The binder, an 87-residue minibinder, covered a largely helical surface of a DinB-like domain-containing protein from Acidobacteriota, where aromatic side chains lay among polar and charged ones. All structures and binding changes described here were computed, not measured.

Target sequence: MSLRALTELLRGKGAHADPLACVEDISAELAARQVAGFPHSIGQIVFHMNYWMNYDLRRMQGERPKYPEHNAESFPAAPSPADAEEWDRLRRDFAWFLAEHARLAGSSRAELEHEIEPMHERHRELAATLEAMLWQTVAHNSYHVGQIAMIRRALGAWPPRAGGDTW

Starting binder: GMSELEKQMKKYFEKNGQDKYFDKLLGKPAPSGKYSKKKIKKRFKKLAKEAKSKEELEIIEQAYDAIYRPLIYSGDFLPDSEETDDD

Predicted starting complex, target first:
């Protein structure tokens, strides 16, 4: 699979709306709203995507960050975002993490095939090549962007200003 | 060894003159190993107010984001109940 496909799919090209576009044109109030049938607000989902992109980058740095005991630890306990300042930060971080993953997708074949040390023996199945971790990020983010799109539709706030098309 | 991301952060700070702000902003952790969000933000505001140019302000802002971002998503900030106003 080409490196272009990784970079393009991090932004949803060919599969779904651009993840950055999906969060760009909504207010902090809308992003914080709890919608019936959805366990998390848009802000909580963005935090969660940033949490795992940060975790993966730290592993790629050679750190051994603690693996959460429960998935709930990867979401903020409080409503998110709390205000416009937090919402701006969540979105800047989201763009930053996506850009860093795209940069890593441009790595050499040898670097992409390099195995990243597993954090813990019982998480050996999470030990993967750099490339495999990037594909996992694509899949994980695409799943959650789908949730964001559904929440926005439920709120009457679809499509994004930049458009909801995959092309 | 040293992670590729950490190496890039170090190069970035050194190349853009951010290394002097990185240490000033981060400060020392509490005994738990966690950092005060309140104190880091206070140091940022002071440095930003004292910035002598738009370029220096942008460097300070980038250093602030580079510190804040890993701490918030890794759970490395003190809970609000443990925050103080002391330096």
């Amino acid at each position: 699979m080409s490196l272009r496909a990784l970079t393009e799919l991090l932004r949803g090209k060919g599969a779904h709306a651009d993840p950055l576009a999906c969060v760009e044109d909504i207010s902090a109030e809308l992003a914080a709203r709890q919608v019936a049938g959805f366990p998390h607000s848009i802000g909580q989902i963005v935090f969660h995507m940033n949490y795992w992109m940060n975790y993966d980058l730290r592993r790629m740095q050679g750190e051994r960050p603690k693996y959460p005991e429960h998935n709930a630890e990867s979401f903020p306990a409080a409503p998110s975002p709390a205000d416009a300042e937090e919402w701006d930060r969540l979105r800047r971080d989201f763009a930053w993490f996506l850009a860093e993953h795209a940069r890593l997708a441009g790595s050499s074949r040898a670097e992409l095939e390099h195995e990243i040390e597993p954090m813990h023996e019982r998480h050996r199945e999470l030990a993967a090549t750099l490339e495999a971790m990037l594909w996992q990020t694509v899949a994980h983010n695409s799943y959650h962007v789908g949730q964001i799109a559904m929440i926005r539709r439920a709120l009457g706030a679809w499509p994004p200003r930049a458009g909801g098309d995959t092309w | 060894g040293m992670s590729e991301l950490e190496k890039q952060m170090k190069k970035y700070f050194e190349k853009n003159g951010q290394d002097k702000y990185f240490d000033k902003l981060l400060g020392k952790p509490a005994p738990s190993g966690k950092y005060s969000k309140k104190k880091i933000k206070k140091r940022f505001k002071k440095l930003a107010k004292e910035a002598k140019s738009k370029e220096e302000l942008e460097i300070i802002e980038q250093a602030y984001d580079a510190i804040y971002r890993p701490l918030i998503y890794s759970g490395d900030f003190l809970p609000d109940s443990e925050e103080t106003d002391d330096d």

The starting interface centred on the binder's helix 4. Its Tyr73 lay against target Phe47, Asn50, Tyr51, Asn54, Leu90, Asp93 and Phe97, hydrogen-bonding to Asn50 and Asp93. Binder Arg69, Asp65 and Lys41 formed salt bridges, while Tyr68 and Ser74 added packing and hydrogen bonds, respectively.

## Mutant 1

With K41A and S74H, the binder was predicted to bind more weakly than the starting design. Alanine in helix 3 lost the salt bridge to target Glu85. Ser74 had hydrogen-bonded to target Asn54 and Arg58, but the bulkier histidine reached only Asn54, and the binder shifted. Either loss could have contributed.

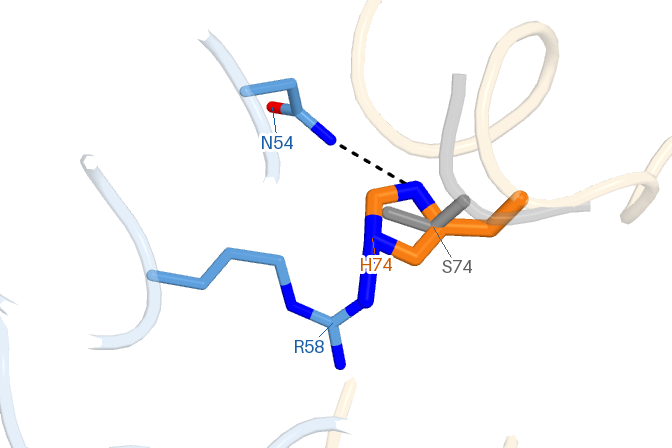
S74H beside target Asn54 and Arg58, with the old side chain gray, the new one orange and target residues blue. Only one of the repeated predictions is pictured each time, with dashes for its possible hydrogen bonds; the text counts only contacts that most of the models share.

## Mutant 2

S3R and E4L left predicted binding essentially unchanged. Binder position 3 stayed clear of the target, while Leu4 in helix 1 gained contact with target Glu63, a charged partner that probably offered leucine little. The starting design was retained.

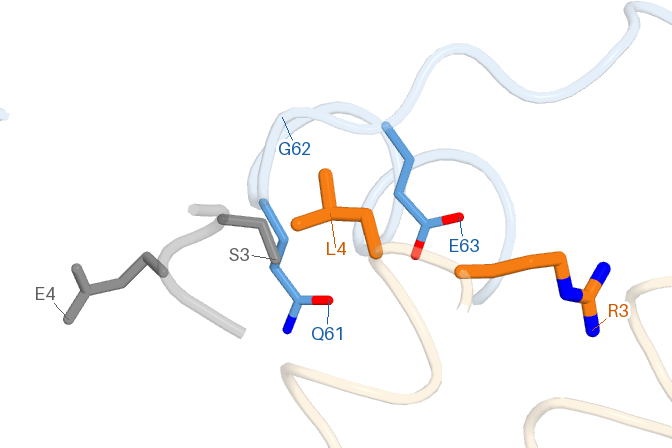
E4L and S3R near target Gln61, Gly62 and Glu63, with the old binder overlaid on the new pose.

## Mutant 3

The predicted effect of S3L, Q8N and Y64W was neutral. Binder Asn8 gained a hydrogen bond to target Glu63, but Leu3 found no partner and Trp64, like the tyrosine before it, only grazed target Arg89. These changes were also set aside.

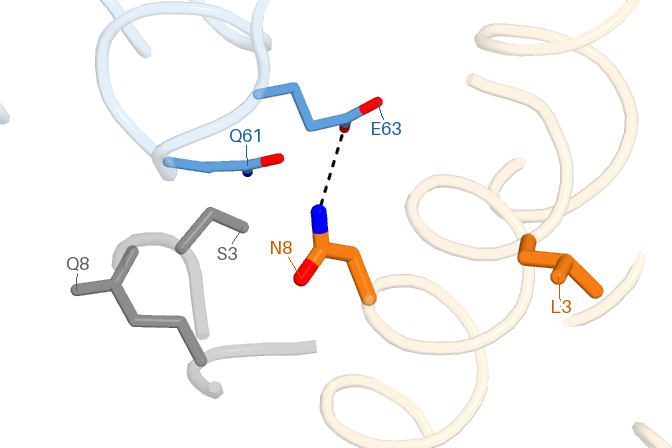
Q8N and S3L near target Gln61 and Glu63, with the old binder overlaid on the new pose.

## Mutant 4

Y12F, Q18E and P70Y gave a binder predicted to bind more tightly, which became the best design so far. Pro70 had merely brushed target Asn54, whereas tyrosine lay against target Arg58 and Glu63 and hydrogen-bonded to both. The binder shifted, and Phe12 met target Leu57, Gln61 and Trp96, where Tyr12 had held no stable contact. Glu18, in a loop, had no partner. Both new rings plausibly helped by widening the interface.

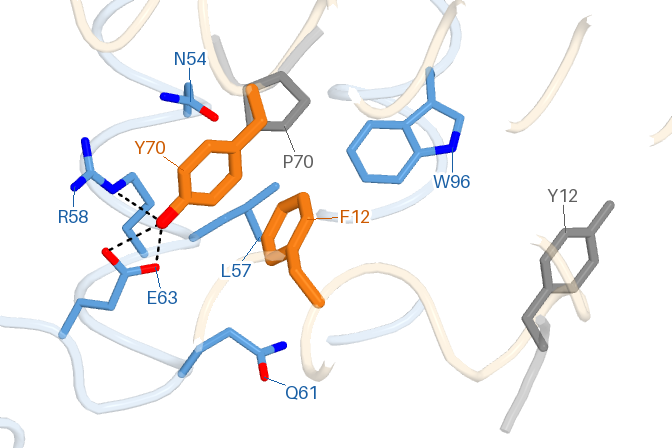
P70Y and Y12F among target Asn54, Leu57, Arg58, Gln61, Glu63 and Trp96.

## Mutant 5

For R69I with Y70F, the predicted effect was strongly negative. Arg69 had rested on target Asp93, Trp96 and Phe97; isoleucine lost both Trp96 and the salt bridge to Asp93. Lacking a hydroxyl, Phe70 could not hydrogen-bond to target Arg58 or Glu63 and scarcely reached them. Hydrophobic bulk alone seemed insufficient for this pair of positions.

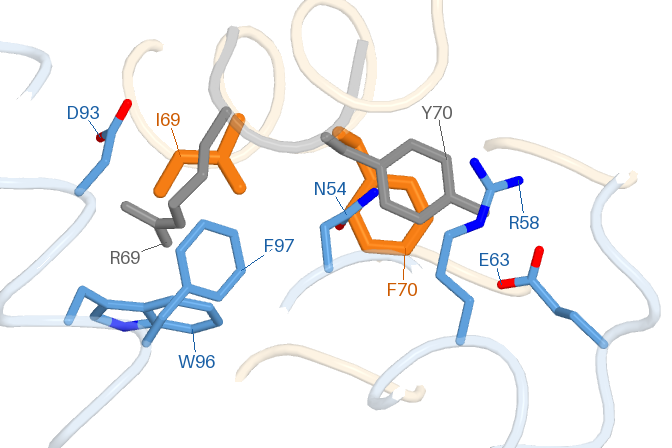
R69I and Y70F with target Asn54, Arg58, Glu63, Asp93, Trp96 and Phe97.

## Mutant 6

The K15E and R69E mutant was predicted to bind far more weakly. It could not be placed reliably on the target, so its contacts were unknown. Since Lys15 had lacked a stable partner, the likelier cause was the charge reversal at binder position 69, beside acidic target Asp93.

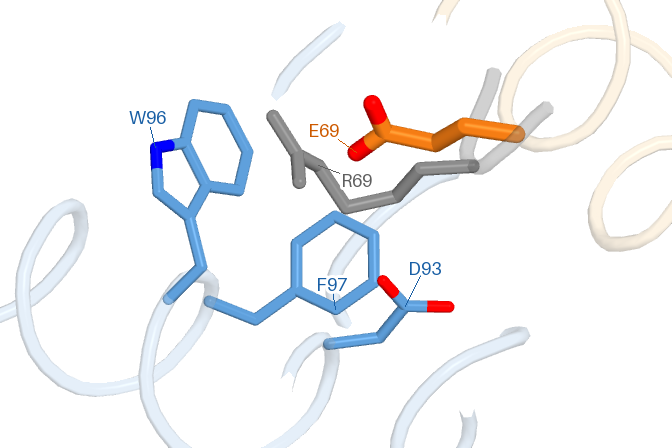
R69E with target Asp93, Trp96 and Phe97.

## Mutant 7

Combining D65G with Y70D had a large negative predicted effect. Glycine removed the salt bridges to target Arg89 and Arg92 and may have loosened helix 4. The short Asp70 only skimmed target Asn54 and Arg58, and binder Ser74 lost its hydrogen bonds to both.

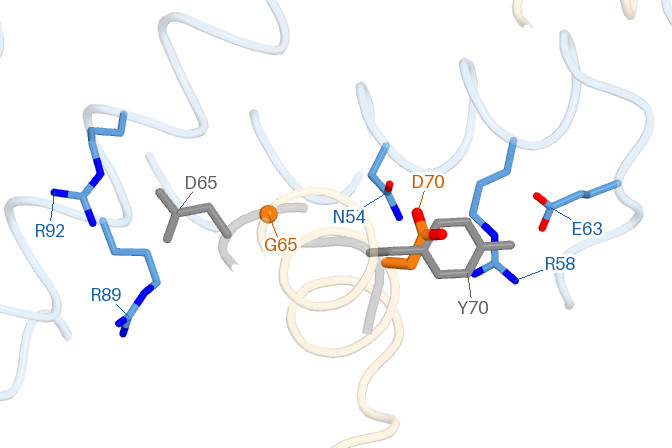
Y70D and D65G with target Asn54, Arg58, Glu63, Arg89 and Arg92.

## Mutant 8

After F12Y and Y64Q, the binder was predicted to bind more weakly. The restored Tyr12 lost target Leu57 and only grazed Arg58, Gln61 and Trp96, suggesting that its hydroxyl fitted this partly nonpolar patch poorly. Gln64 gave up only a marginal contact with target Arg89, although its share of the effect was not isolated.

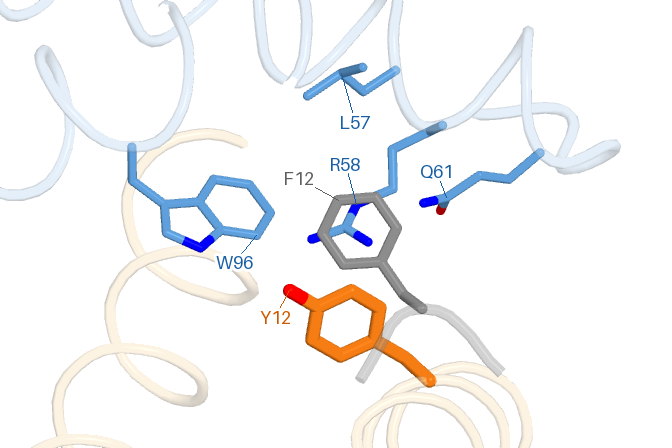
F12Y against target Leu57, Arg58, Gln61 and Trp96.

## Mutant 9

R69H and Y70K were together predicted to weaken binding greatly, and no dependable binding arrangement emerged. Histidine, shorter than arginine and mostly uncharged, would be a poor partner for target Asp93. Lysine would replace a well-seated ring with a positive charge near target Arg58.

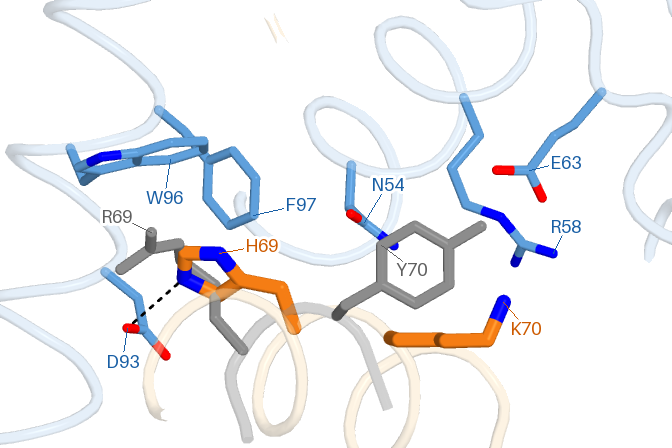
R69H and Y70K with target Asn54, Arg58, Glu63, Asp93, Trp96 and Phe97.

## Mutant 10

Two helix 1 changes, K11E and F13L, had a positive predicted effect and were carried forward. Neither new side chain held a contact with the target, although Lys11 had brushed its Gln61. Binder Lys15 gained a hydrogen bond to the Gln61 backbone, while Ser74 lost both of its own. The contacts did not clearly explain the gain.

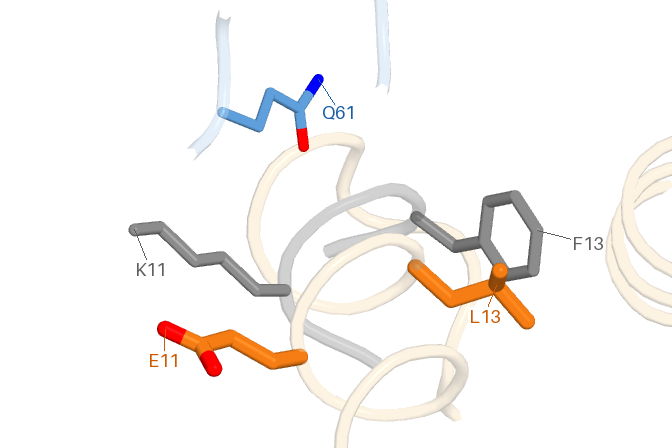
K11E and F13L with target Gln61.

## Mutant 11

Adding N16T and D76E produced a mutant predicted to bind more tightly still, and it became the best design so far. Asn16 had hydrogen-bonded to target Gln61; threonine instead rested on target Trp96, whose ring may have suited its methyl group. Binder loop position 76 remained out of contact, and Ser74 recovered its bonds to target Asn54 and Arg58.

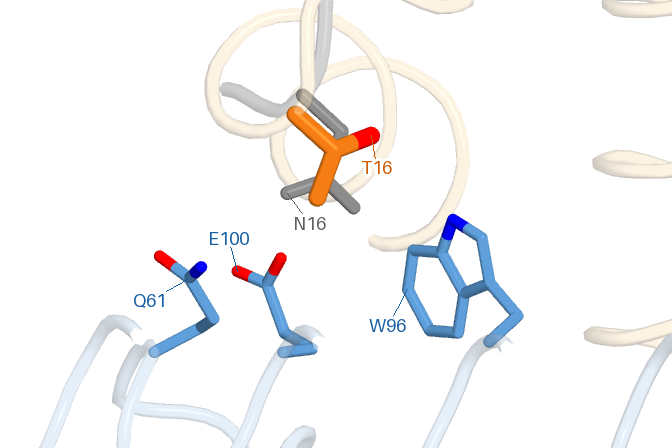
N16T near target Gln61, Trp96 and Glu100.

## Mutant 12

The predicted effect of D65E and Y70W was markedly negative. Glu65 kept the salt bridges to target Arg89 and Arg92, but the longer side chain brought its charge near target Asp93. Trp70 lost tyrosine's hold on target Arg58 and Glu63, and binder Phe12 came away from target Leu57, Arg58 and Gln61. A larger ring was apparently no substitute.

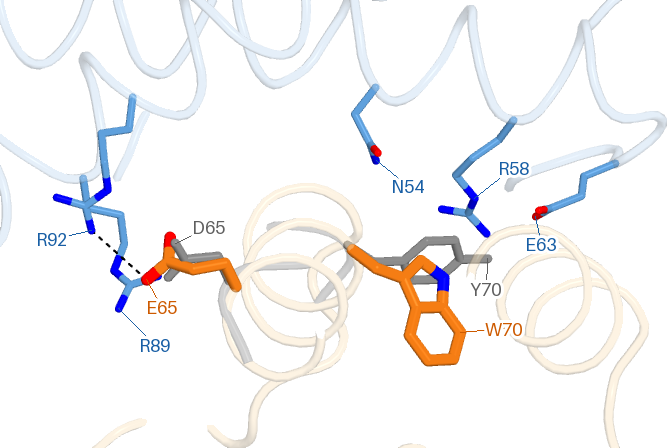
D65E and Y70W with target Asn54, Arg58, Glu63, Arg89 and Arg92.

## Mutant 13

With Y70A and S74T, binding was predicted to be much weaker. Ala70 was too short to reach the target, and the branched Thr74 only grazed target Asn54 and Arg58, to which serine had hydrogen-bonded. The binder shifted, and its Phe12 again left target Leu57 and Arg58.

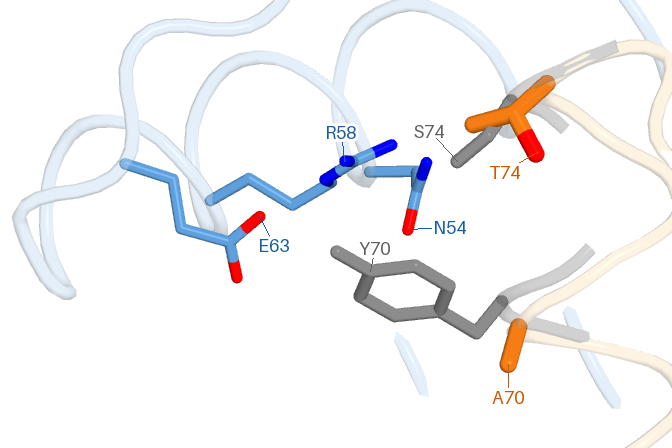
Y70A and S74T with target Asn54, Arg58 and Glu63.

## Mutant 14

D65G paired with Y73S had a severely negative predicted effect, leaving the binder's placement uncertain. Serine could hardly fill the site that Tyr73 had occupied among target Phe47, Tyr51, Leu90 and Phe97. Glycine also removed the charge facing target Arg89 and Arg92, so the two costs could not be separated.

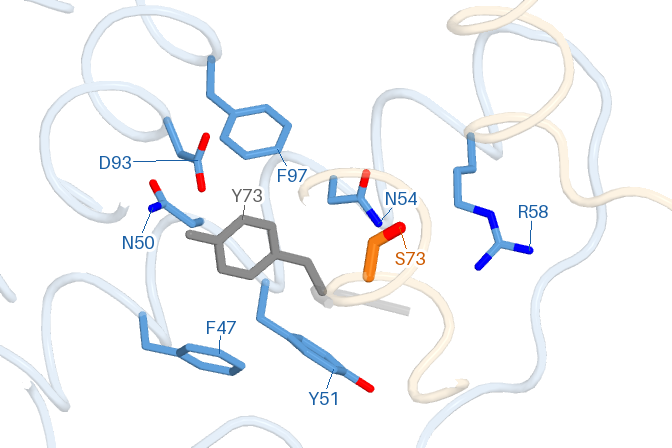
Y73S, overlaid on the earlier design's pose, with target Phe47, Asn50, Tyr51, Asn54, Arg58, Asp93 and Phe97.

## Mutant 15

The mutant carrying Q8R, F12T and Y68I was predicted to bind far more weakly. Binder Arg8 and Ile68 preserved their predecessors' contacts with target Glu63 and Arg89, respectively. Thr12, however, traded phenylalanine's broad packing for a hydrogen bond to target Gln61, and binder Thr16 and Glu18 lost target Trp96. Removal of the Phe12 ring was the likeliest cause.

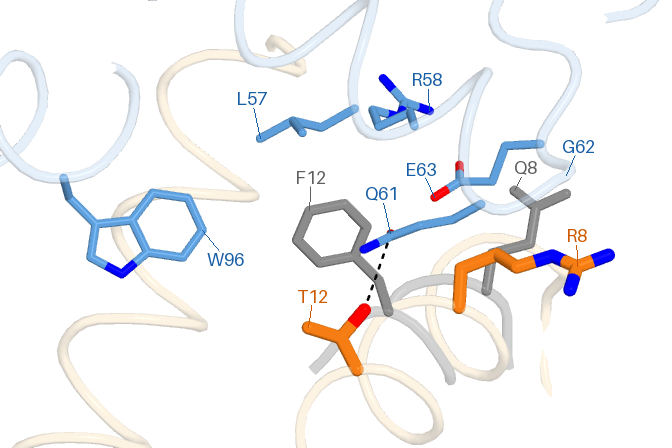
F12T and Q8R with target Leu57, Arg58, Gln61, Gly62, Glu63 and Trp96.

## Mutant 16

K15R and Y70V were predicted to weaken binding sharply. Lys15 had rested on target Gln61; arginine instead formed a salt bridge with target Glu100, but also neared the like-charged Arg103. Val70 lost target Arg58 and Glu63, and binder Phe12 and Thr16 lost packing as well, suggesting that Tyr70 helped seat helix 1.

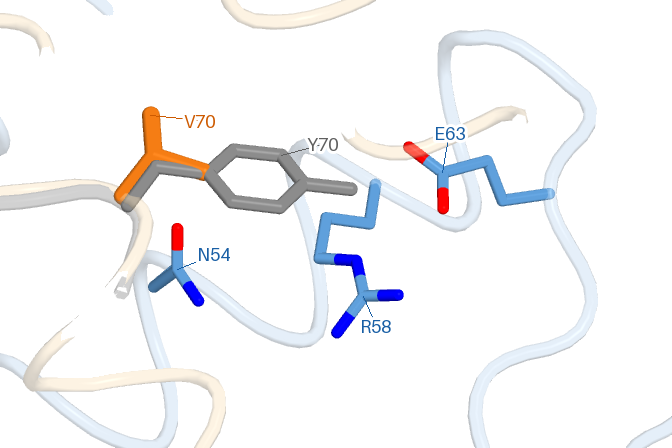
Y70V with target Asn54, Arg58 and Glu63.

## Mutant 17

For Y68R and S74D, the predicted effect was strongly negative. Binder Arg68 still lay against target Arg89 and gained a salt bridge to target Asp93, but placed a positive charge beside Arg89 and Arg92. Asp74 formed a salt bridge with target Arg58 but lost the bond to Asn54, and binder Phe12 left target Leu57 and Arg58. Repulsion and lost packing probably outweighed the new ion pairs.

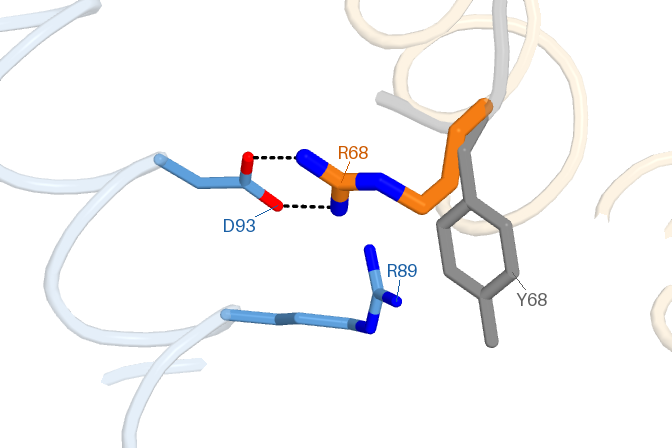
Y68R with target Arg89 and Asp93.

## The resulting design

Mutant 11 was the best overall, combining Y12F, Q18E, P70Y, K11E, F13L, N16T and D76E. It was predicted to bind far more tightly than the starting design, with a confidently modelled interface.

Final binder: GMSELEKQMKEFLEKTGEDKYFDKLLGKPAPSGKYSKKKIKKRFKKLAKEAKSKEELEIIEQAYDAIYRYLIYSGEFLPDSEETDDD

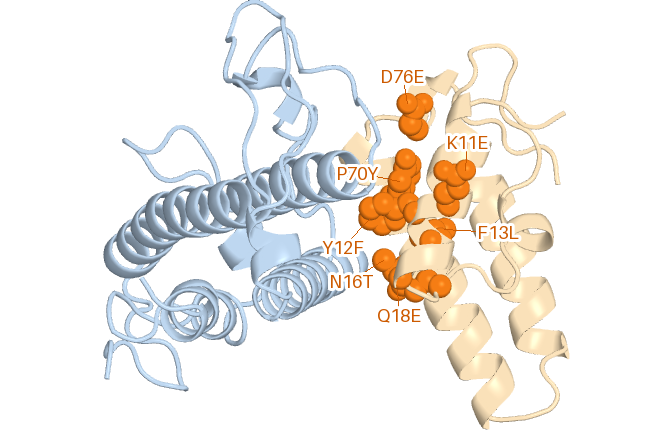
The final complex, with the target pale blue, the binder pale orange and side chains differing from the start as orange spheres.

The predictions favored three aromatic anchors on the binder: Tyr73 in the site around target Phe47, Tyr51 and Phe97; Tyr70, supplying both ring and hydroxyl to target Arg58 and Glu63; and Phe12 against target Leu57, Gln61 and Trp96. Around these, they favored a long, basic Arg69 over target Asp93, Trp96 and Phe97, although its salt bridge was absent from the final model. A short, acidic Asp65 suited target Arg89 and Arg92, a small Ser74 suited Asn54 and Arg58, and Thr16 added packing on Trp96.

Because changes were always tested in groups, these preferences remained inferences. The predictions argued against replacing Tyr70, making binder position 12 polar, enlarging position 74, or placing a negative charge near target Asp93 or a positive one near Arg89 and Arg92. New salt bridges did not rescue mutants that had lost aromatic packing.